# Shaping a minibinder against a DUF1840 protein

The target, a DUF1840 domain-containing protein from Chromatiales: MIVTFHSKDYYPITMFGEAALQLIEKMGCTPKVPGAIYAEDVPQALWQLQQNLEDLPQDLTATVAAEAAEAQVSLHTRAVPLLEMLRGAAKKQHNISWD

The starting minibinder, 94 residues long: SREIDEIVDKYAELVLSEPEMSGRQVILHLASAAEVEESKELIRKLIRKLRSLRRRLVSGLSDFIKAIESGEYGEYLKREVEEFKKLLRELQSQ

This is the structural model for those sequences.
Amino acid sequence: MIVTFHSKDYYPITMFGEAALQLIEKMGCTPKVPGAIYAEDVPQALWQLQQNLEDLPQDLTATVAAEAAEAQVSLHTRAVPLLEMLRGAAKKQHNISWD
Amino acid sequence: SREIDEIVDKYAELVLSEPEMSGRQVILHLASAAEVEESKELIRKLIRKLRSLRRRLVSGLSDFIKAIESGEYGEYLKREVEEFKKLLRELQSQ
């Protein structure tokens, strides 16, 4: 499954649906395609995504902790364009949708 | 895979429709699209697709120019043909 995020004044972001659903859930949204959030909800979605990307497991063995840290870095990298889209939409009061 | 090809097609379209999107932004989007090894494959395939599209464009423009020159409009459209030849040379030099 392929998912594309849309907002006015930002380039469309296309990714594998599994990653997209994880990011949608971390935005505090129902992890379902298609979907949307109104401009007034974008600041909360941005904040939630930022908070959820800062979580790091701490109760694991060194090997599992290393794998979790690598997964967290990878997820943060995959979220960078979406964070940019959310920041722009929050500032300019644009909606965000995905399909 | 089929999904990788679909992502590549989406970004090829985006690159062509949004010429102000920087190469860095394209790489960032491809890196966000998948896991690292898949993102490398996306980048390689996008490069090959864009090179293929450039070759087809050059070939198609070359055929078009030849058709104009060899037909009854060649003398009438001489200036436009020379302008197209300049474009073709620029496309081939990239």

The site on the target combines strand residues I2, I13, T14, M15 and F16, loop residues M1, Y10, Y11 and P12, and a helical face running from V73 to E84. Both chains have a Y11, so it matters which is meant. Every structure and binding effect here is computed, and none is measured.

Each mutant is built on the current lead, the best design so far, and compared with it. The starting design is the first lead.

## 1. I7→H/M21→A

Problem: Binder I7, in helix 1, rests against target I2 and F16, and binder loop residue M21 lies on target Y11. After I7→H/M21→A, is binding predicted to be more or less avid?

Solution: Less avid, it seems, and the mutant cannot be placed reliably. Histidine brings polarity to a greasy patch and alanine removes most of a side chain, so either could be responsible.

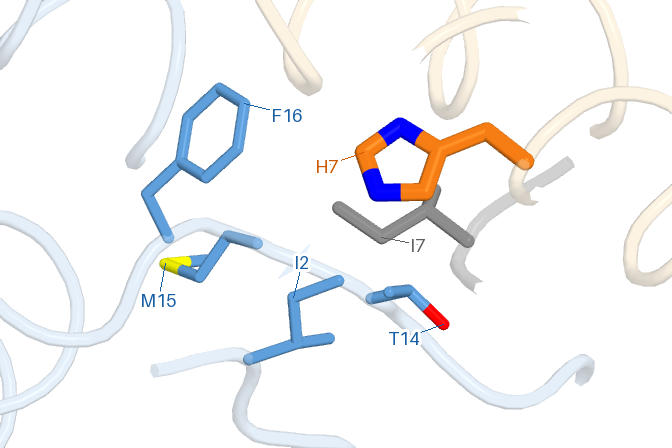
Binder I7→H near target I2, T14, M15 and F16, with the old side chain gray, the new one orange and target residues blue. Dashes in these pictures mark polar contacts in a single prediction; the text counts only contacts that most of the models share.

## 2. L28→Y/A31→G

Problem: In binder helix 2, L28 sits on target V80 and P81, while A31 grazes target R78. Is the L28→Y/A31→G mutant predicted to bind more tightly than the current lead?

Solution: No, less tightly, and its position is uncertain. Tyrosine may be too large for the leucine's place, or glycine may loosen the helix.

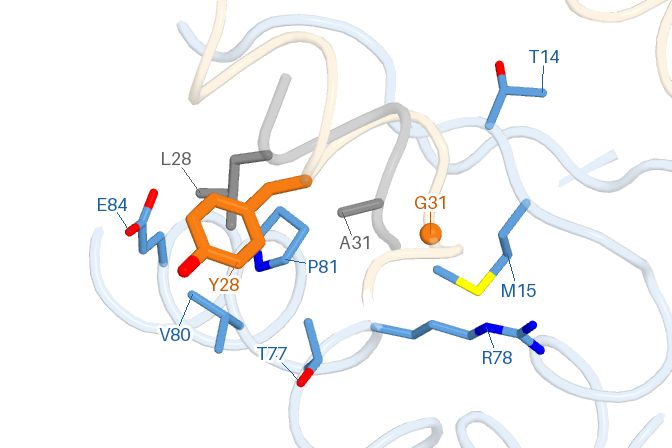
Binder L28→Y/A31→G beside target R78, V80 and P81.

## 3. E3→R/A31→E

Problem: Binder E3, in helix 1, hydrogen-bonds to the target M1 backbone and touches M1, I2 and F16. Binder A31 just reaches target R78. Does E3→R/A31→E make a better or a worse predicted binder?

Solution: A worse one, with no dependable binding geometry. Arginine's side chain cannot accept a hydrogen bond as glutamate's does, and any attraction between the new E31 and target R78 is apparently not enough.

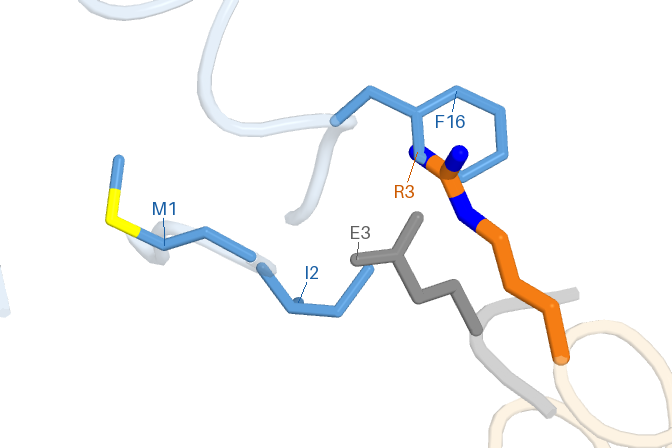
Binder E3→R, laid onto the lead's pose, near target M1, I2 and F16.

## 4. E6→R/A34→G

Problem: Binder E6, in helix 1, leans on target I2, and binder loop residue A34 on target F16. Is the prediction for E6→R/A34→G better, worse or a tie?

Solution: Worse, with no clear placement on the target. One mutation reverses a charge and the other removes a methyl group, but the contacts do not reveal what causes the loss.

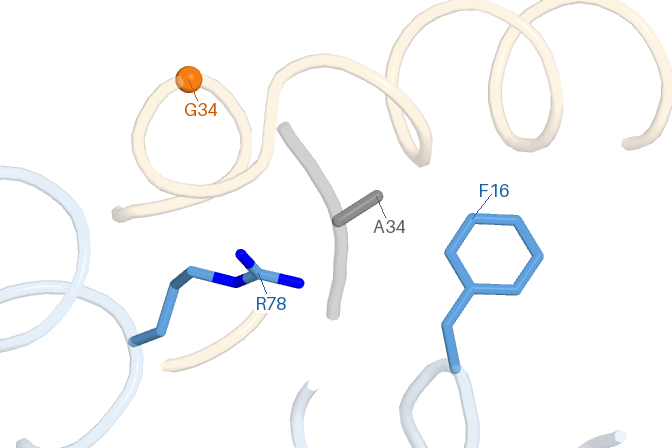
Binder A34→G, laid onto the lead's pose, near target F16 and R78.

## 5. E3→W/Y11→L

Problem: Binder E3 and Y11, both in helix 1, hydrogen-bond to the backbone of target M1 and T14, respectively. What does E3→W/Y11→L do to predicted affinity?

Solution: It lowers it, and the arrangement of the complex becomes doubtful. Neither new side chain can reproduce the polar group it replaces, so two anchors probably go at once.

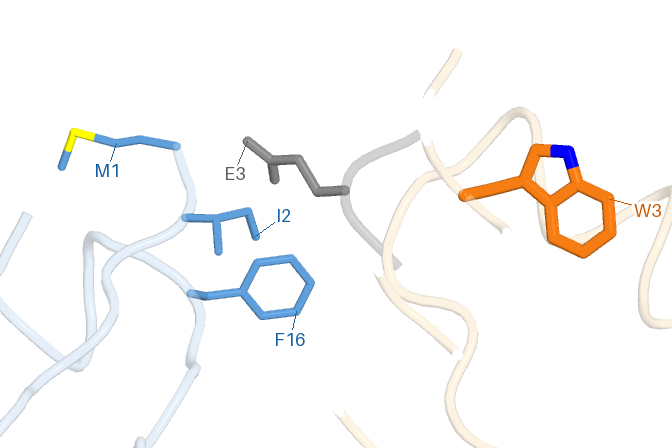
Binder E3→W, laid onto the lead's pose, near target M1, I2 and F16.

## 6. E20→I/S32→L

Problem: Binder loop residue E20 brushes target Y11, and binder S32, in helix 2, nestles against target R78 and P81. After E20→I/S32→L, is modelled binding more or less avid?

Solution: Less avid, it seems, and no trustworthy complex emerges. Leucine may crowd a space that fits serine, although the mutation at 20 could contribute.

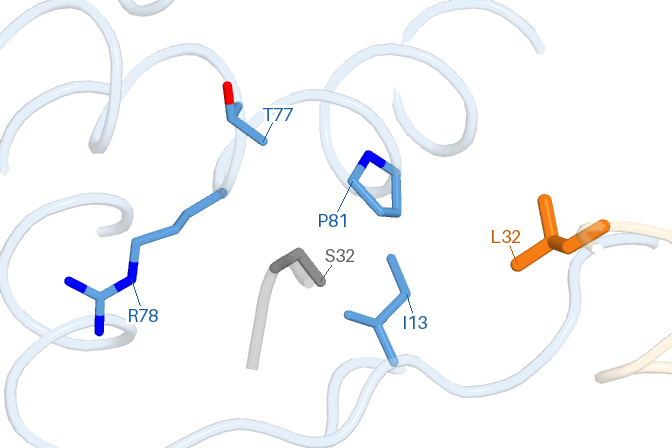
Binder S32→L, laid onto the lead's pose, near target I13, R78 and P81.

## 7. K10→N/S32→D

Problem: Binder K10, in helix 1, lies along target T14, and binder S32 meets target R78 and P81. Should K10→N/S32→D bind more tightly than the current lead?

Solution: No, it is predicted to bind less tightly, with its docking unresolved. Aspartate might seem suited to target R78, but enclosing a charge beside proline may be costly. Asparagine also lacks lysine's reach.

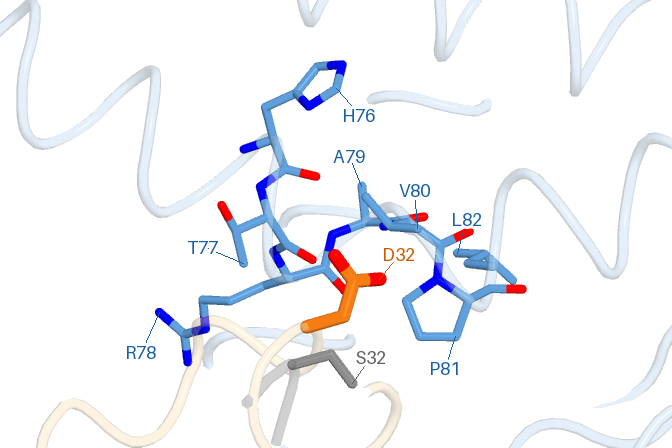
Binder S32→D, laid onto the lead's pose, near target T77, R78 and P81.

## 8. I7→V/A31→Q

Problem: Binder I7 covers target I2 and F16, and binder A31 skims target R78. Does I7→V/A31→Q give a better or a worse binder in the model?

Solution: A worse binder, whose position cannot be pinned down. Valine is only one carbon smaller, so the fit at 7 may be exacting. However, A31 has now changed in three weaker mutants and is equally suspect.

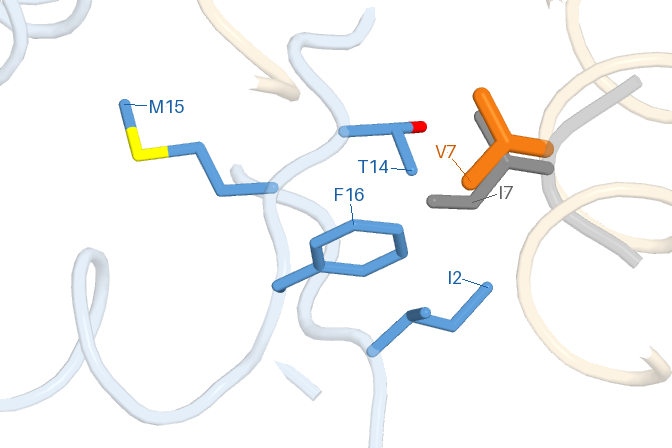
Binder I7→V near target I2, M15 and F16.

## 9. I4→G/M21→N

Problem: Binder I4, in helix 1, lightly touches target F16, and binder M21 rests on target Y11. Is the computed result for I4→G/M21→N better, worse or a tie?

Solution: Worse, without a credible placement. Glycine may destabilize helix 1, and asparagine offers the target's ring less nonpolar surface than methionine does.

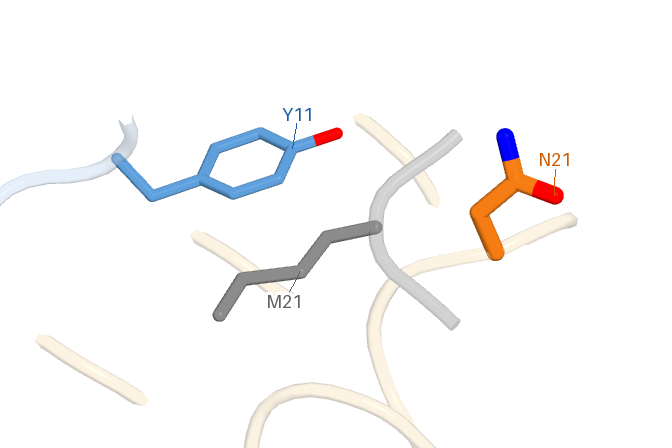
Binder M21→N, laid onto the lead's pose, near target Y11.

## 10. E18→N/A34→V

Problem: Binder loop residues E18 and A34 contact target Y11 and F16, respectively. What does E18→N/A34→V do to expected affinity?

Solution: Nothing meaningful; predicted affinity holds steady and the lead stays. Both new residues keep the same partners, though binder A33 loses its contact with target M15. These loop positions appear to allow some variation.

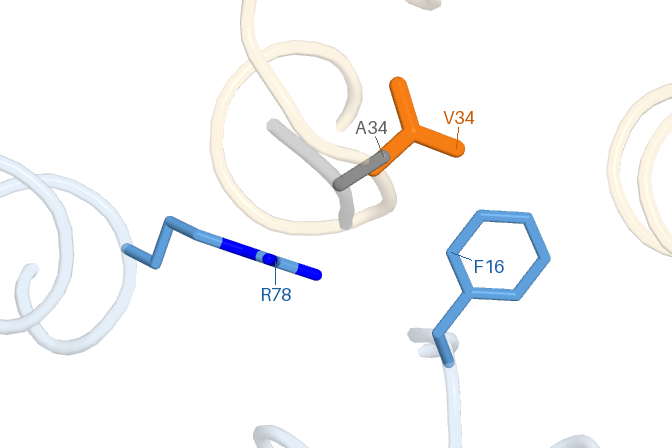
Binder A34→V near target F16 and R78.

## 11. Y11→R/S32→W

Problem: Binder Y11 touches target T14 and hydrogen-bonds to its backbone, while binder S32 abuts target R78 and P81. After Y11→R/S32→W, is predicted binding more or less avid?

Solution: Less avid, it seems, with no settled binding mode. Flexible arginine may be a poor substitute for a rigid ring, and tryptophan probably overfills position 32.

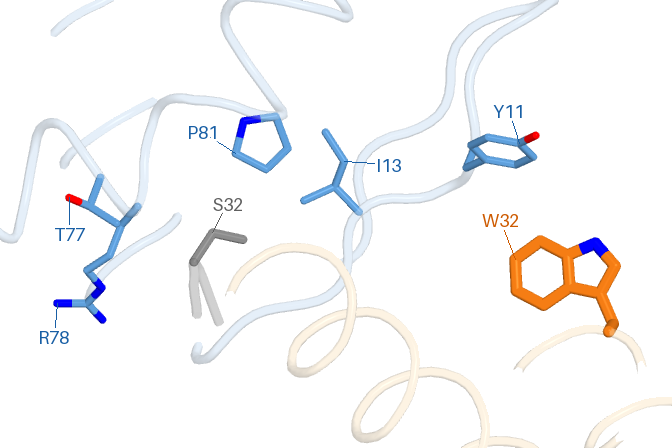
Binder S32→W, laid onto the lead's pose, near target I13, R78 and P81.

## 12. S32→A/A34→G

Problem: Binder S32 faces target R78 and P81, and binder A34 touches target F16. Is S32→A/A34→G predicted to bind more tightly than the current lead?

Solution: Yes, more tightly, and it becomes the current lead. Binder A32 keeps both contacts, while G34 only grazes target F16 and R78. Alanine is small, favors helices and has no hydroxyl to bury, which plausibly suits this snug spot. A34→G also appears in the weaker mutant 4, which hints that S32→A matters, but neither is tested alone.

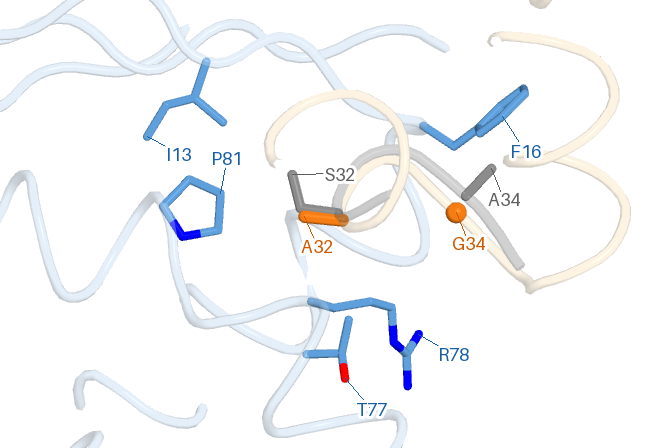
Binder S32→A/A34→G near target F16, R78 and P81.

## 13. Q25→H/E35→G

Problem: In the current lead, binder Q25 in helix 2 only brushes target Y11. Binder loop residue E35, which initially forms a salt bridge with target R78, now just skims it. Does Q25→H/E35→G make a better or a worse predicted binder?

Solution: A far better one, and both mutations carry forward into the new lead. Binder H25 lightly touches target E84, and G35 grazes target S74 and R78. Elsewhere, binder K10 replaces E6 against target I2, and binder Y73 and Y76 gain contacts with target V80 and V73, respectively. The mutated residues' own contacts hardly explain so large a gain. Perhaps a more flexible loop lets the binder settle against the target's helical face.

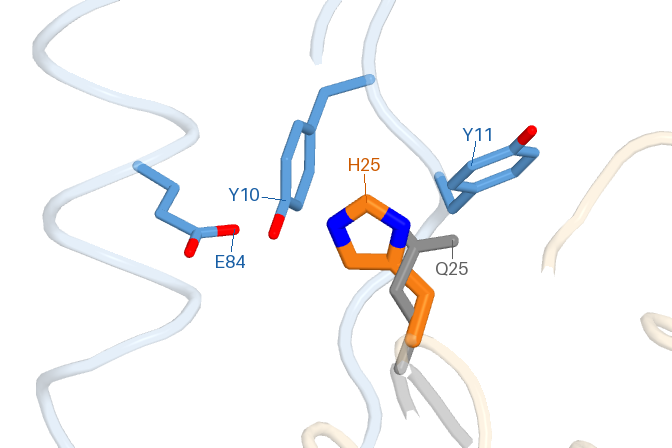
Binder Q25→H near target Y10, Y11 and E84.

## 14. Y11→F/L77→K

Problem: Binder Y11 hydrogen-bonds to the target T14 backbone, and binder L77, in helix 5, presses on target T77. Is the prediction for Y11→F/L77→K better, worse or a tie?

Solution: Far worse, and the mutant has no reliable placement. Phenylalanine keeps the ring but drops the hydroxyl that likely makes the bond. Lysine puts a charge into a close contact and could share the blame.

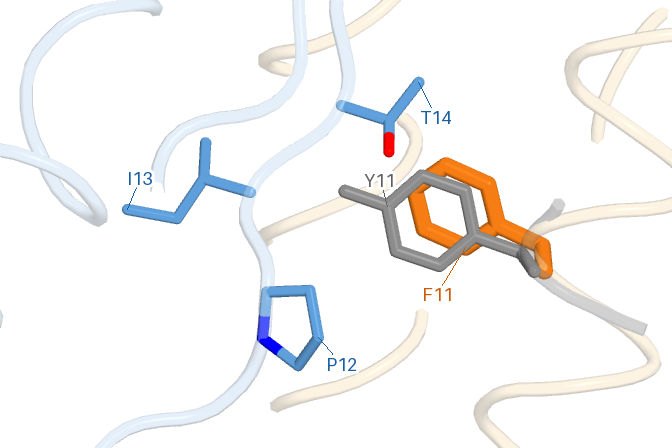
Binder Y11→F near target P12, I13 and T14.

## 15. Y11→W/Y73→F

Problem: Binder Y11 holds target T14, and binder loop residue Y73 lies on target V80. What does Y11→W/Y73→F do to predicted affinity?

Solution: It lowers it sharply. Binder W11 makes no lasting target contact, whereas F73 stays on target V80. Binder L14, A33 and Y76 lose their contacts with target P12, M15 and V73, respectively. New ones, including a salt bridge from binder R24 to target E84, do not compensate. The lost anchor at 11 is the likelier cause.

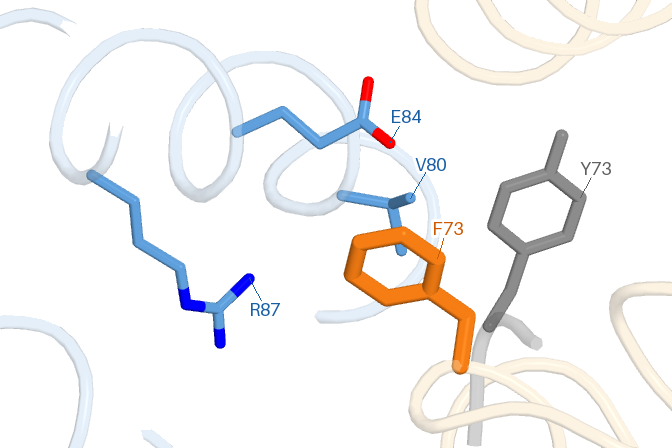
Binder Y73→F near target V80, E84 and R87.

## 16. E38→L/Y73→F

Problem: Binder E38, in helix 3, touches target F16, and binder Y73 touches target V80. After E38→L/Y73→F, is computed binding more or less avid?

Solution: Apparently neither; it looks unchanged, and the lead stays. Both contacts persist, binder E6 regains target I2, and binder E37 adds a hydrogen bond to target S74 and a salt bridge to R78, all without net gain. Y73→F is tolerated here, which points further to Y11→W as the trouble in mutant 15.

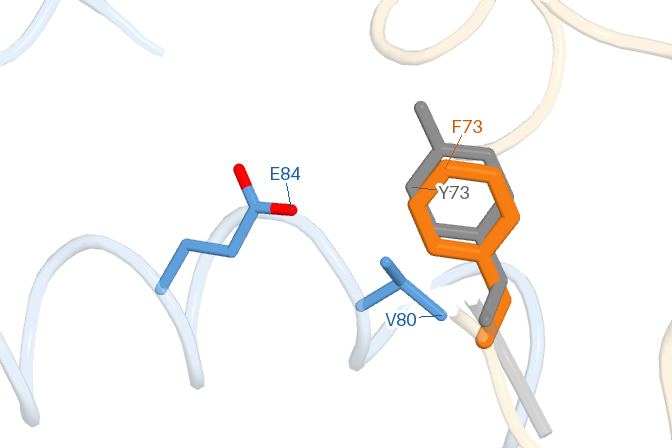
Binder Y73→F near target V80 and E84.

## 17. E6→R/E80→Y

Problem: Binder E6 now only grazes target I2, and binder E80, in helix 5, brushes target V73 and T77. Is E6→R/E80→Y expected to bind more tightly than the current lead?

Solution: No, about as tightly in the prediction, so it is not kept. Binder R6 settles on target I2, Y80 touches target V73 and hydrogen-bonds to E70, and binder I7 reaches target T14. These additions may be too peripheral to matter.

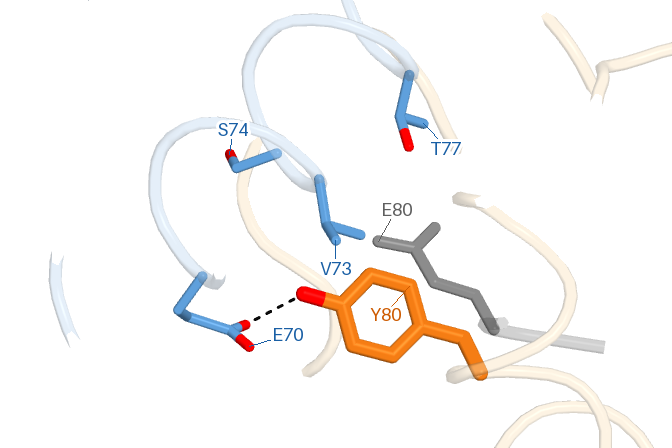
Binder E80→Y near target E70, V73 and T77.

## 18. A33→F/R79→F

Problem: Binder A33, at the end of helix 2, sits on target M15 and shares a backbone hydrogen bond with target F16. Binder R79, in helix 5, leans on target V73. Does A33→F/R79→F make a better or a worse predicted binder?

Solution: A far worse one. Binder F33 touches target F16 but loses M15 and the backbone bond, and F79 finds no stable partner. Binder E3, I7 and H29 also lose packing against target M1, M15 and I13, respectively. The ring at 33 probably pries the chains apart, though the mutation at 79 may contribute.

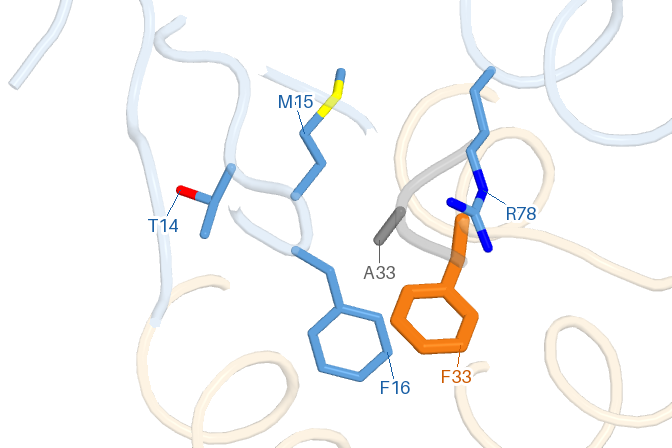
Binder A33→F near target T14, M15, F16 and R78.

## What this target wants from a binder

The best design is mutant 13, which carries Q25→H/S32→A/A34→G/E35→G. It is predicted to bind far better than the starting design, with a confidently modelled interface.

Its sequence: SREIDEIVDKYAELVLSEPEMSGRHVILHLAAAGGVEESKELIRKLIRKLRSLRRRLVSGLSDFIKAIESGEYGEYLKREVEEFKKLLRELQSQ

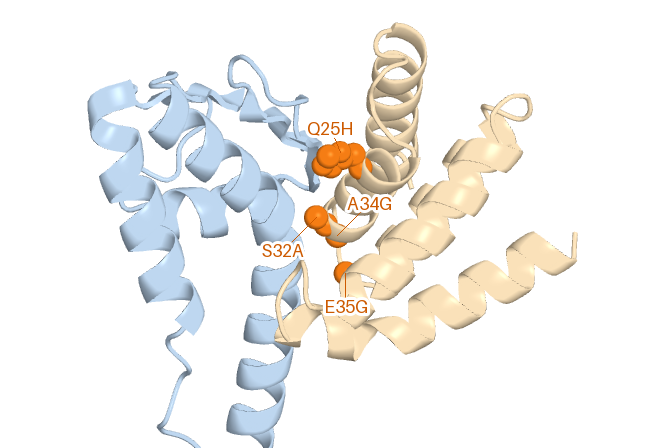
The whole final complex, with the target pale blue, the binder pale orange and side chains that differ from the start as orange spheres.

The predictions favor keeping three hydrogen bonds to the target's backbone, from binder E3 to M1, binder Y11 to T14 and binder A33 to F16. Tyrosine at 11 has the strongest support, since mutants carrying leucine, arginine, phenylalanine or tryptophan there all fare worse. In the best design, binder H29 adds another bond to the target P12 backbone.

Around these anchors, the models favor closely fitted nonpolar side chains: binder I7 on target I2, M15 and F16, binder M21 on target Y11, and binder L28 on target V80 and P81. Binder Y73, Y76, L77 and R79 cover the target's helical face, and phenylalanine appears to serve as well at 73.

Small residues are favored where helix 2 ends, with alanine at binder 31 to 33 and glycine at 34 and 35, accompanied by histidine at 25. Because mutations come in pairs, these individual preferences remain inferences. The predictions argue against bulk or negative charge at 32, against a large ring at 33, and against giving up a backbone hydrogen bond for extra contacts at the rim.